Mutating a helical minibinder against a Bradyrhizobium MBL fold metallo-hydrolase

The binder covered a surface of this Bradyrhizobium MBL fold metallo-hydrolase made mostly of β-strands, rich in aromatic and aliphatic side chains and bordered by more polar loops. All structures here were predicted, and every binding outcome was calculated from their interfaces rather than measured.

Target sequence: MRPIFNPSLVNGRCGDPTVYVETLFEKHSLLFDVGEIASLSARKIQRVDQIFVSHAHIDHFVGFDHLLRLLVGHEKTVQLYGPAGFAERVFHKLQAYRWNLVENYPCDLVFAVSELETQNSMSTTRFRLRRAFAAEPLVSRQTLAGVLSDEPCQPRSSNTARPALLLRCARRRM

Starting binder, 69 residues: HRPLSPPDLRALLDLAKPLQEVIEKHDKEYRREARRNGGGGSAEIDRRVEREMKEDLVEMLDDVMRRLN

Computed backbone of the complex, before any changes:
Amino acid sequence: MRPIFNPSLVNGRCGDPTVYVETLFEKHSLLFDVGEIASLSARKIQRVDQIFVSHAHIDHFVGFDHLLRLLVGHEKTVQLYGPAGFAERVFHKLQAYRWNLVENYPCDLVFAVSELETQNSMSTTRFRLRRAFAAEPLVSRQTLAGVLSDEPCQPRSSNTARPALLLRCARRRM
Amino acid sequence: HRPLSPPDLRALLDLAKPLQEVIEKHDKEYRREARRNGGGGSAEIDRRVEREMKEDLVEMLDDVMRRLN
């Protein structure tokens, strides 16, 4: 069987490492990292319902504002996934703009942002347009020992991240 | 459609490194082929390298997504 997924490099081999993945029936699309996405059509962006951000560095997340602008006005939930501390970074991006009179918008845009707290637990925070993207923590699915917290756990201390800019420079054609 | 478990989310977030390694591998192949071609690339080399890179990415995504479904 041919693969059910059709990936494309949004920025080619030498640009931001952003992978757009279409499903077989094109009803759902995935995005791995949100770098520059201006080359994706509005239709392709509007089909994105799951986003995986590996690191919250600028070239892995700079395209979020473009995506946000295209999705406002749609009744849609987008699931974002990222490392520990990711929900706070999404909150700061959303709060960089003023959201006046949004409680009356006919369509509510929702970001459900999940972060990996430990290898066995994650937490989800919801941000919705009609509440001006105020944080709405959800109950974490954890072991019984950790079920009592709605707040994200401490970030992982691993220092293995590589700057995407350095990786991008190493990949440029010369 | 089931919710992601923490191990499933870990596997998906960990794809960033293998994806980068695939891109680096094919960039290296492009540079090697360009050196053989007198230091210049060509549309033919570029198209072949990009096709091979997409095939590797599809295989990687298929493997991970089968485990999640």
């Amino acid at each position: 069987m041919r693969p059910i997924f059709n990936p494309s490099l949004v920025n080619g081999r030498c640009g931001d490492p952003t992978v757009y993945v279409e499903t077989l029936f094109e009803k759902h699309s995935l995005l791995f990292d949100v770098g520059e996405i201006a080359s994706l059509s509005a239709r392709k962006i509007q089909r994105v319902d799951q986003i995986f951000v590996s690191h919250a560095h600028i070239d892995h997340f700079v395209g979020f504002d473009h995506l946000l602008r295209l999705l406002v006005g749609h009744e849609k939930t987008v699931q974002l996934y990222g490392p520990a501390g990711f929900a706070e970074r999404v909150f700061h991006k959303l709060q960089a703009y003023r959201w006046n009179l949004v409680e009356n918008y006919p369509c509510d845009l929702v970001f459900a942002v999940s972060e990996l707290e430990t290898q066995n637990s994650m937490s989800t925070t919801r941000f919705r347009l009609r509440r001006a993207f105020a944080a709405e923590p959800l109950v974490s699915r954890q072991t019984l020992a950790g079920v009592l917290s709605d707040e994200p756990c401490q970030p992982r201390s691993s220092n293995t991240a590589r700057p995407a800019l350095l990786l991008r420079c190493a990949r440029r054609r010369m | 459609h089931r919710p992601l478990s923490p191990p499933d989310l870990r596997a998906l977030l960990d794809l960033a490194k293998p994806l980068q390694e695939v891109i680096e591998k094919h960039d290296k192949e492009y540079r090697r082929e360009a050196r053989r071609n007198g230091g210049g690339g060509s549309a033919e080399i570029d198209r072949r390298v990009e096709r091979e890179m997409k095939e590797d990415l599809v295989e990687m995504l298929d493997d991970v997504m089968r485990r999640l479904n």

The binder's first helix lay across target Phe32, Phe52, Tyr81 and Leu116, and its second covered target Phe5, Pro7 and Val21. Both reached target Arg13. Each design was made from, and compared with, the best one so far, called the parent.

The first design combined Pro6 to Ile, Pro7 to Phe, Arg10 to Met and Arg31 to Tyr, and predicted affinity fell. Binder Pro6 had rested against target Asn120 and Ser121, and Arg10 against target Leu116, while the other two positions had no consistent partner. The variant could not be placed reliably, so its contacts offered no explanation.

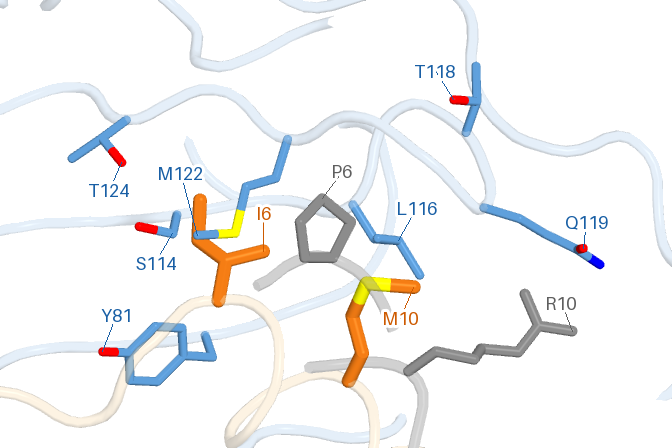
Pro6 to Ile and Arg10 to Met overlaid on the parent's pose, with old side chains gray, new ones orange, and target residues, including Leu116, Gln119 and Met122, blue. Only one of the repeated predictions is pictured each time, with dashes for its possible hydrogen bonds; the discussion ignores those that don't recur across predictions.

Arg10 to Tyr, Leu12 to Tyr, Glu21 to Thr and Lys54 to Leu were together disfavored by the calculation. Again no dependable binding mode emerged. Leucine could not have kept the side-chain hydrogen bond from binder Lys54 to target Asn6, and Tyr12 may have pushed a hydroxyl into the nonpolar patch at target Phe32 and Phe52.

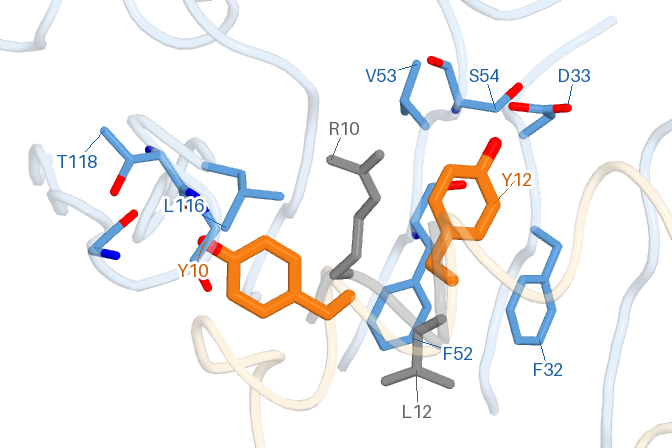
Arg10 to Tyr and Leu12 to Tyr overlaid on the parent's pose, near target Phe32, Phe52 and Leu116.

Leu4 to Phe, Leu13 to Tyr, Asp46 to Glu and Leu57 to Lys were predicted to weaken binding. The binder's placement was uncertain. Plausibly, tyrosine was too bulky where Leu13 had met target Gly82 and Leu116, or lysine brought an unpaired charge to where Leu57 had covered target Pro7.

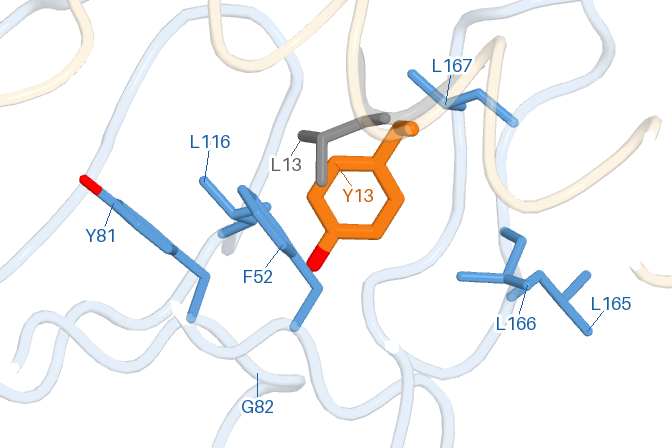
Leu13 to Tyr, with target Phe52, Tyr81, Gly82 and Leu116.

Tyr30 to Phe with Val58 to Ile was predicted to be neutral. The binder's ring still lay against target Arg13, suggesting that its hydroxyl mattered little, and binder Asp27 gained a salt bridge to that arginine. Ile58 kept valine's contact with target Pro7 but not with target Pro3. The starting design remained the parent.

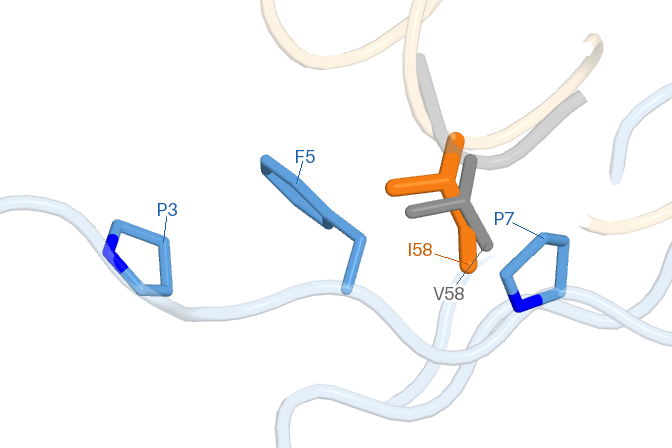
Val58 to Ile beside target Pro3, Phe5 and Pro7.

With Leu12 to Trp and Leu13 to Met, predicted affinity rose. Binder Leu12 had touched target Phe32 and Phe52, and the broader indole also reached target Phe5 and Leu30, probably filling this hydrophobic patch more completely. Flexible Met13 stayed on target Gly82 and settled against target Phe52 and Tyr81. The two contributions could not be separated, and both mutations were carried forward.

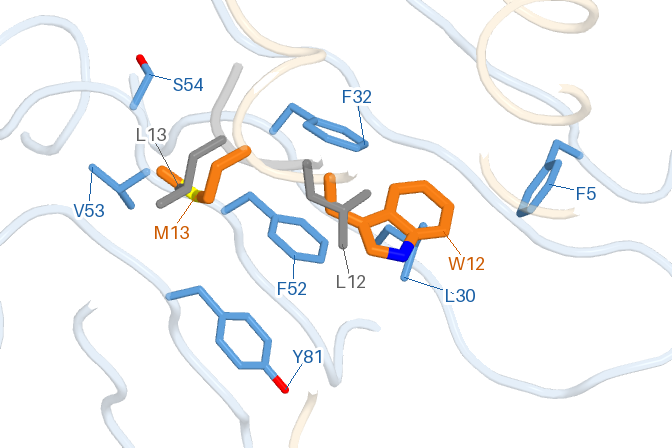
Leu12 to Trp and Leu13 to Met among target Phe5, Leu30, Phe32, Phe52 and Tyr81.

Ile23 to Phe and Asp62 to Glu were predicted to be deleterious. Binder Phe23 kept target Leu9 but exchanged target Arg13 for Pro17 and Val19. Meanwhile binder Gln20 lost its packing against target Pro17, as did Asp27 against target Arg13, so the ring may have displaced its neighbors. Glu62 gained a hydrogen bond to the backbone of target Ile4, which did not rescue the pair.

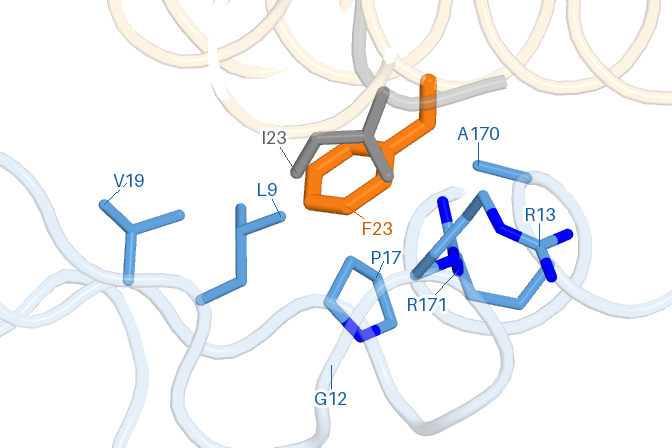
Ile23 to Phe, with target Leu9, Arg13, Pro17 and Val19.

Arg2 to Asn and Leu9 to Met gave a much higher predicted affinity. Binder Met9 retained target Tyr81 and Leu116 while trading target Phe52 and Met122 for Ser114 and Glu115. Asn2 only grazed target Gln79, but its neighbors engaged: binder His1 met target Thr77 and made a backbone hydrogen bond to Gln79, and binder Pro3 reached target Met122. The gain could have come from methionine's fit, a better seated N-terminus, or both. This became the parent.

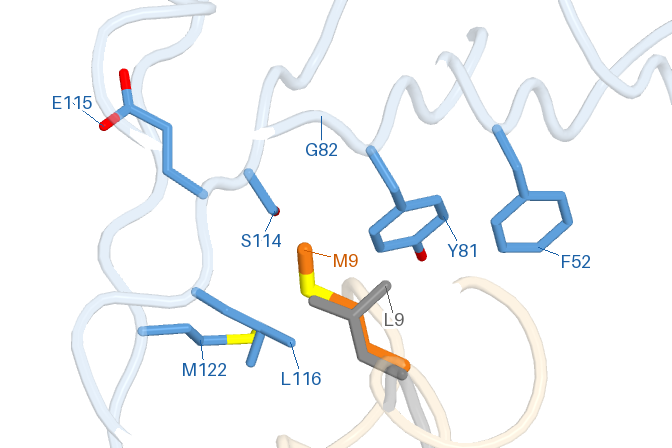
Leu9 to Met near target Tyr81, Ser114, Glu115 and Leu116.

After Asn2 to Asp, Met9 to Asn, Asp27 to Thr and Val49 to Ala, predicted affinity fell sharply. No reliable complex was obtained, but the parent suggested two liabilities. Polar Asn9 would face the hydrophobic surfaces of target Tyr81 and Leu116, and Thr27 could not replace aspartate's salt bridge to target Arg13.

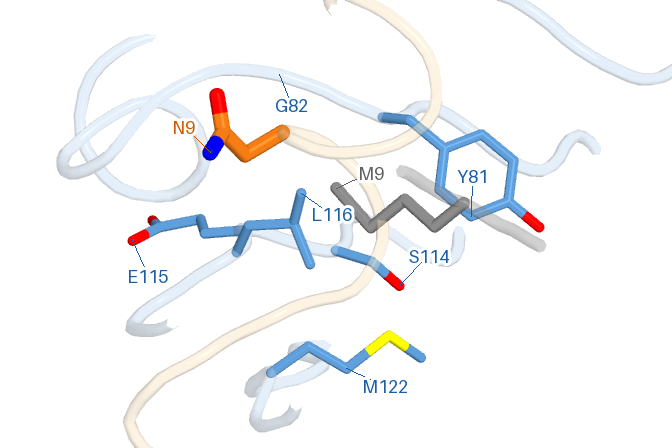
Met9 to Asn overlaid on the parent's pose, beside target Tyr81, Leu116 and Met122.

His1 to Ser, Asn2 to Gly, Met9 to Ala and Gly41 to Phe were favored by the calculation. Ala9 kept only target Tyr81 among methionine's partners, and Phe41 found no stable contact. The N-terminus, however, rearranged: the backbone of binder Gly2 hydrogen-bonded to target Gln50, Leu4 packed against the same glutamine, and binder Pro3 moved to target Gln79. Glycine's backbone freedom and the smaller residue at position 9 may have allowed this seating. All four mutations were kept.

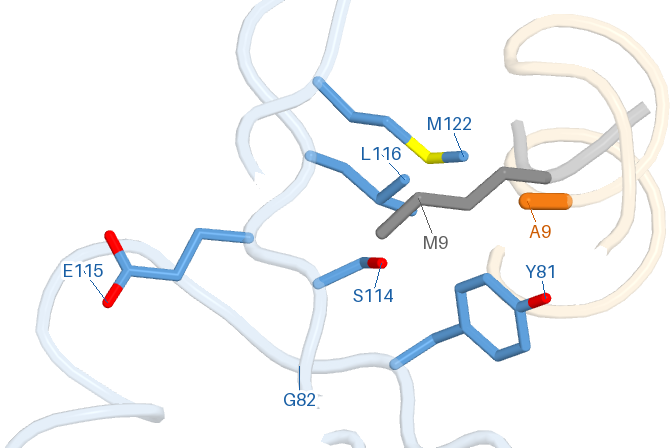
Met9 to Ala, with target Tyr81, Ser114, Glu115 and Leu116.

Ala11 to Leu and Ala16 to Gly left predicted affinity essentially unchanged. Neither alanine nor leucine at binder position 11 had a regular partner on the target. Ala16 had only brushed target Phe32 and Ser54, so removing its methyl group probably cost little, although glycine is generally a poor helix former. The parent was retained.

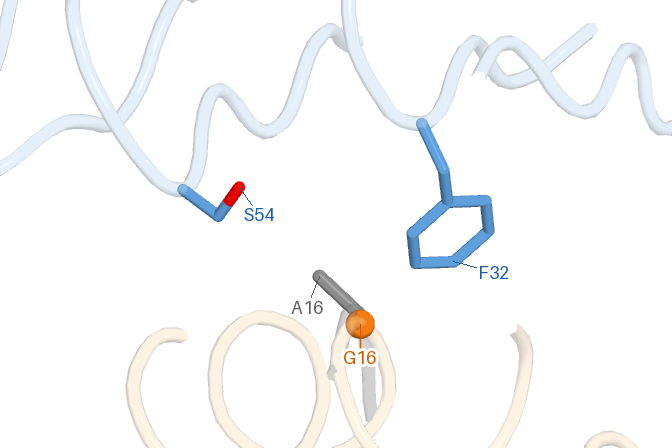
Ala16 to Gly beside target Phe32 and Ser54.

Ala9 to Phe, Met13 to Tyr, Ile23 to Tyr and Leu57 to His were predicted to weaken binding greatly. Phe9 and His57 touched more of the target than before, and Tyr23 hydrogen-bonded to the backbone around target Arg13. Yet Tyr13 retained only target Gly82, giving up Phe52, Val53, Tyr81 and Leu116, and binder Pro3 and Leu4 lost their packing on target Gln79 and Gln50. The added rings may have propped the first helix off the strands.

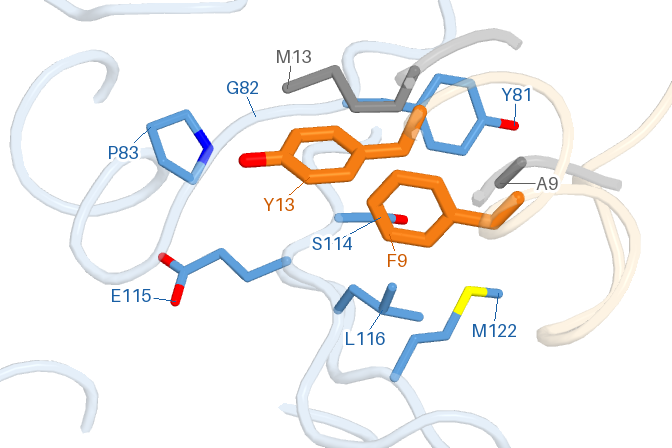
Met13 to Tyr and Ala9 to Phe, with target Tyr81, Gly82, Leu116 and Met122.

Gly2 to Ser with Arg31 to Asp gave a lower predicted affinity. Binder Ser2 only skimmed target Gln50 and Gln79 and lacked glycine's backbone hydrogen bond to Gln50, perhaps because that bond needed a conformation that glycine adopts more easily. Asp31 lost arginine's marginal contact with target Cys14, and binder Lys54 lost a hydrogen bond to the backbone of target Pro7. Either mutation could have been responsible.

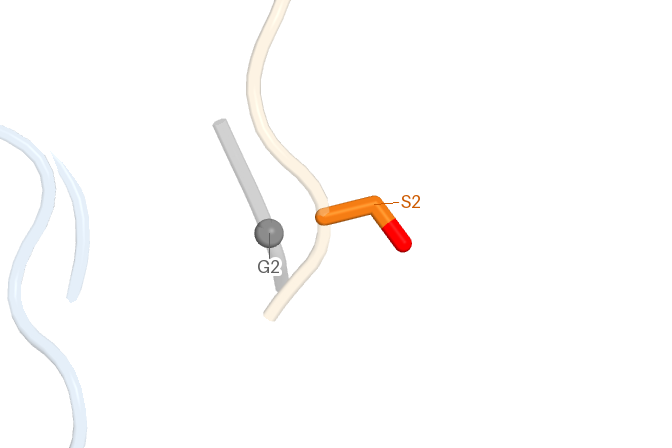
Gly2 to Ser, with the parent binder overlaid on the new pose and no target residue near enough to be drawn.

Trp12 to Met and Glu50 to Tyr were disfavored by the calculation. Binder Met12 kept target Phe32 and Phe52 but no longer reached target Phe5 and Leu30, returning to the narrower footprint of the original leucine. Tyr50 lay against target Leu9 and hydrogen-bonded to its backbone, at the price of glutamate's salt bridge to target Arg13, and binder Met53 also came away from that arginine. The new contacts apparently did not repay the loss of both hydrophobic coverage and a charge pair.

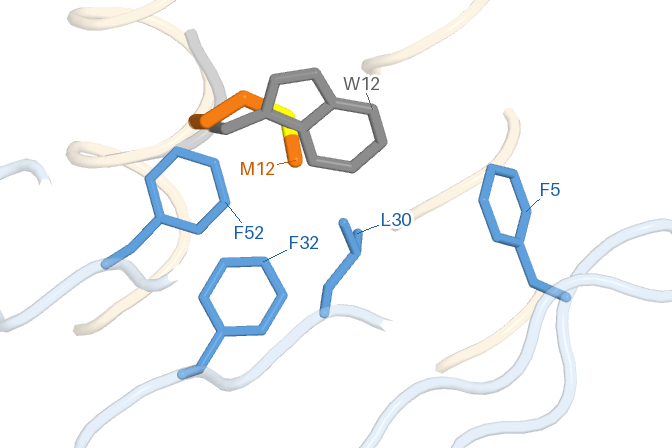
Trp12 to Met among target Phe5, Leu30, Phe32 and Phe52.

With Pro3 to His, Pro7 to His, Asp46 to Gln and Lys54 to Gln, predicted affinity fell. Binder His3 added a hydrogen bond to target Gln79 and reached target Met122 and Thr124, His7 stayed at the fringe of the interface, and Gln54 reproduced lysine's contacts with target Asn6 and Pro7. The visible losses were at target Arg13, where neutral Gln46 could not form aspartate's salt bridge and binder Met53 again lost contact. That was a plausible cause, though removing two prolines may also have loosened the binder's N-terminal segment.

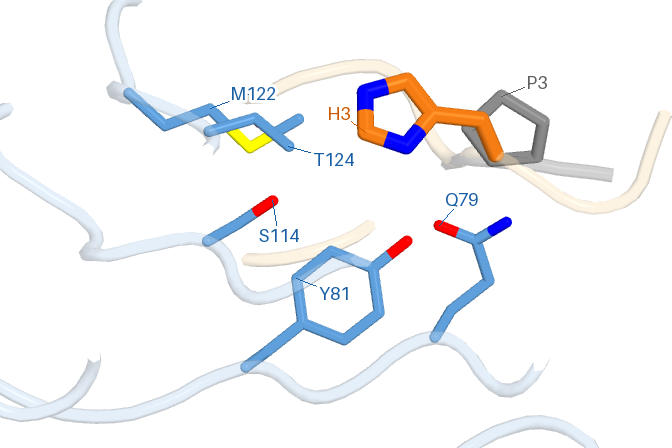
Pro3 to His near target Gln79, Met122 and Thr124.

Arg10 to Ile and Val58 to Ile were predicted to be neutral. Binder Ile10 kept target Leu116 and also touched Gln119, which suggested that arginine's charge had not been needed there. Ile58 once more held target Pro7 while releasing target Pro3. The parent stayed as it was.

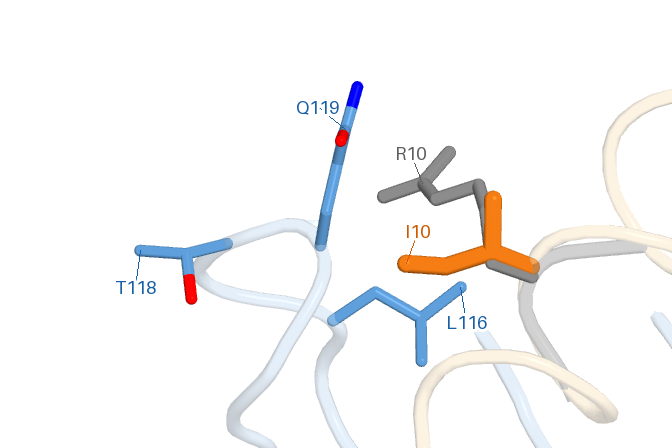
Arg10 to Ile, with target Leu116, Thr118 and Gln119.

Pro6 to Leu, Arg10 to Val, Val58 to Ile and Met65 to His were predicted to strengthen binding. Binder Leu6 kept proline's contacts with target Asn120, Ser121 and Met122, extended to target Gln142, Thr143 and Leu144, and hydrogen-bonded through its backbone to Gln142. Val10 met target Gln119 instead of Leu116, and binder Ala9 gained target Met122. Ile58 behaved as before, and His65 took methionine's place against target Phe5. Leucine's longer reach was the likeliest source of the gain, though it was never tested alone. All four mutations were kept.

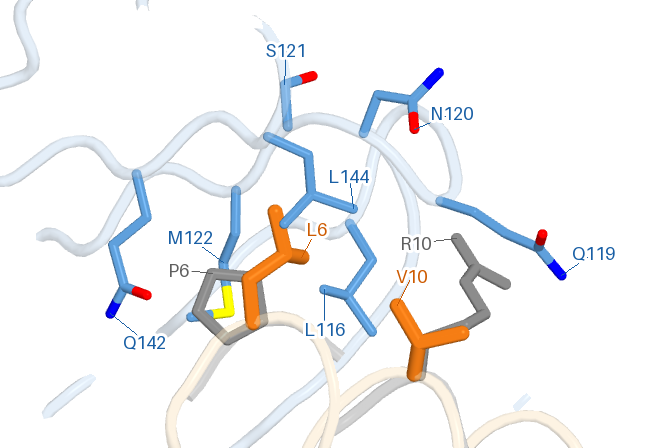
Pro6 to Leu and Arg10 to Val, with target Leu116, Gln119, Met122, Gln142 and Leu144.

This last design was the best overall, with a confidently modelled interface and a predicted affinity much higher than that of the starting binder.

Final binder: SGPLSLPDAVAWMDLAKPLQEVIEKHDKEYRREARRNGGGFSAEIDRRVEREMKEDLIEMLDDVHRRLN

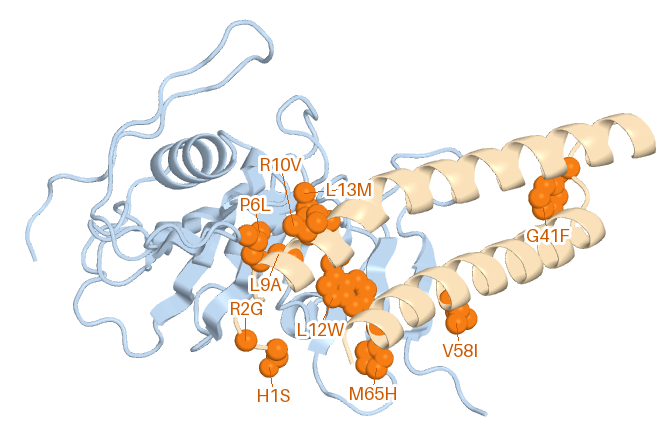
The whole final complex, with the target pale blue, the binder pale orange, and side chains that differ from the start as orange spheres.

Taken together, the predictions favored a first helix that sat closely on the target's hydrophobic strands. That meant a broad tryptophan at binder position 12 spanning target Phe5, Leu30, Phe32 and Phe52, a flexible methionine at 13 against target Phe52, Tyr81 and Gly82, a nonpolar residue at 9 that could be as small as alanine, and a leucine at 6 reaching toward target Leu144. Ahead of the helix, they favored glycine at 2 and leucine at 4, seated against target Gln50. The best model also surrounded target Arg13 with acidic side chains at binder positions 27, 46 and 50, offered target Asn6 a hydrogen bond from 54, and covered target Pro7 and Leu9 with aliphatic side chains at 23, 53, 57, 58 and 61.

The calculation disfavored designs that put tyrosine at binder position 13, an aromatic ring at 23, asparagine or phenylalanine at 9, or a polar residue at 57, as well as those that removed an acid paired with target Arg13. Because mutations always came in groups, each of these preferences was an inference. Extra contacts did not by themselves raise predicted affinity, and several designs that gained them at one position while losing them at another fared worse than their parent.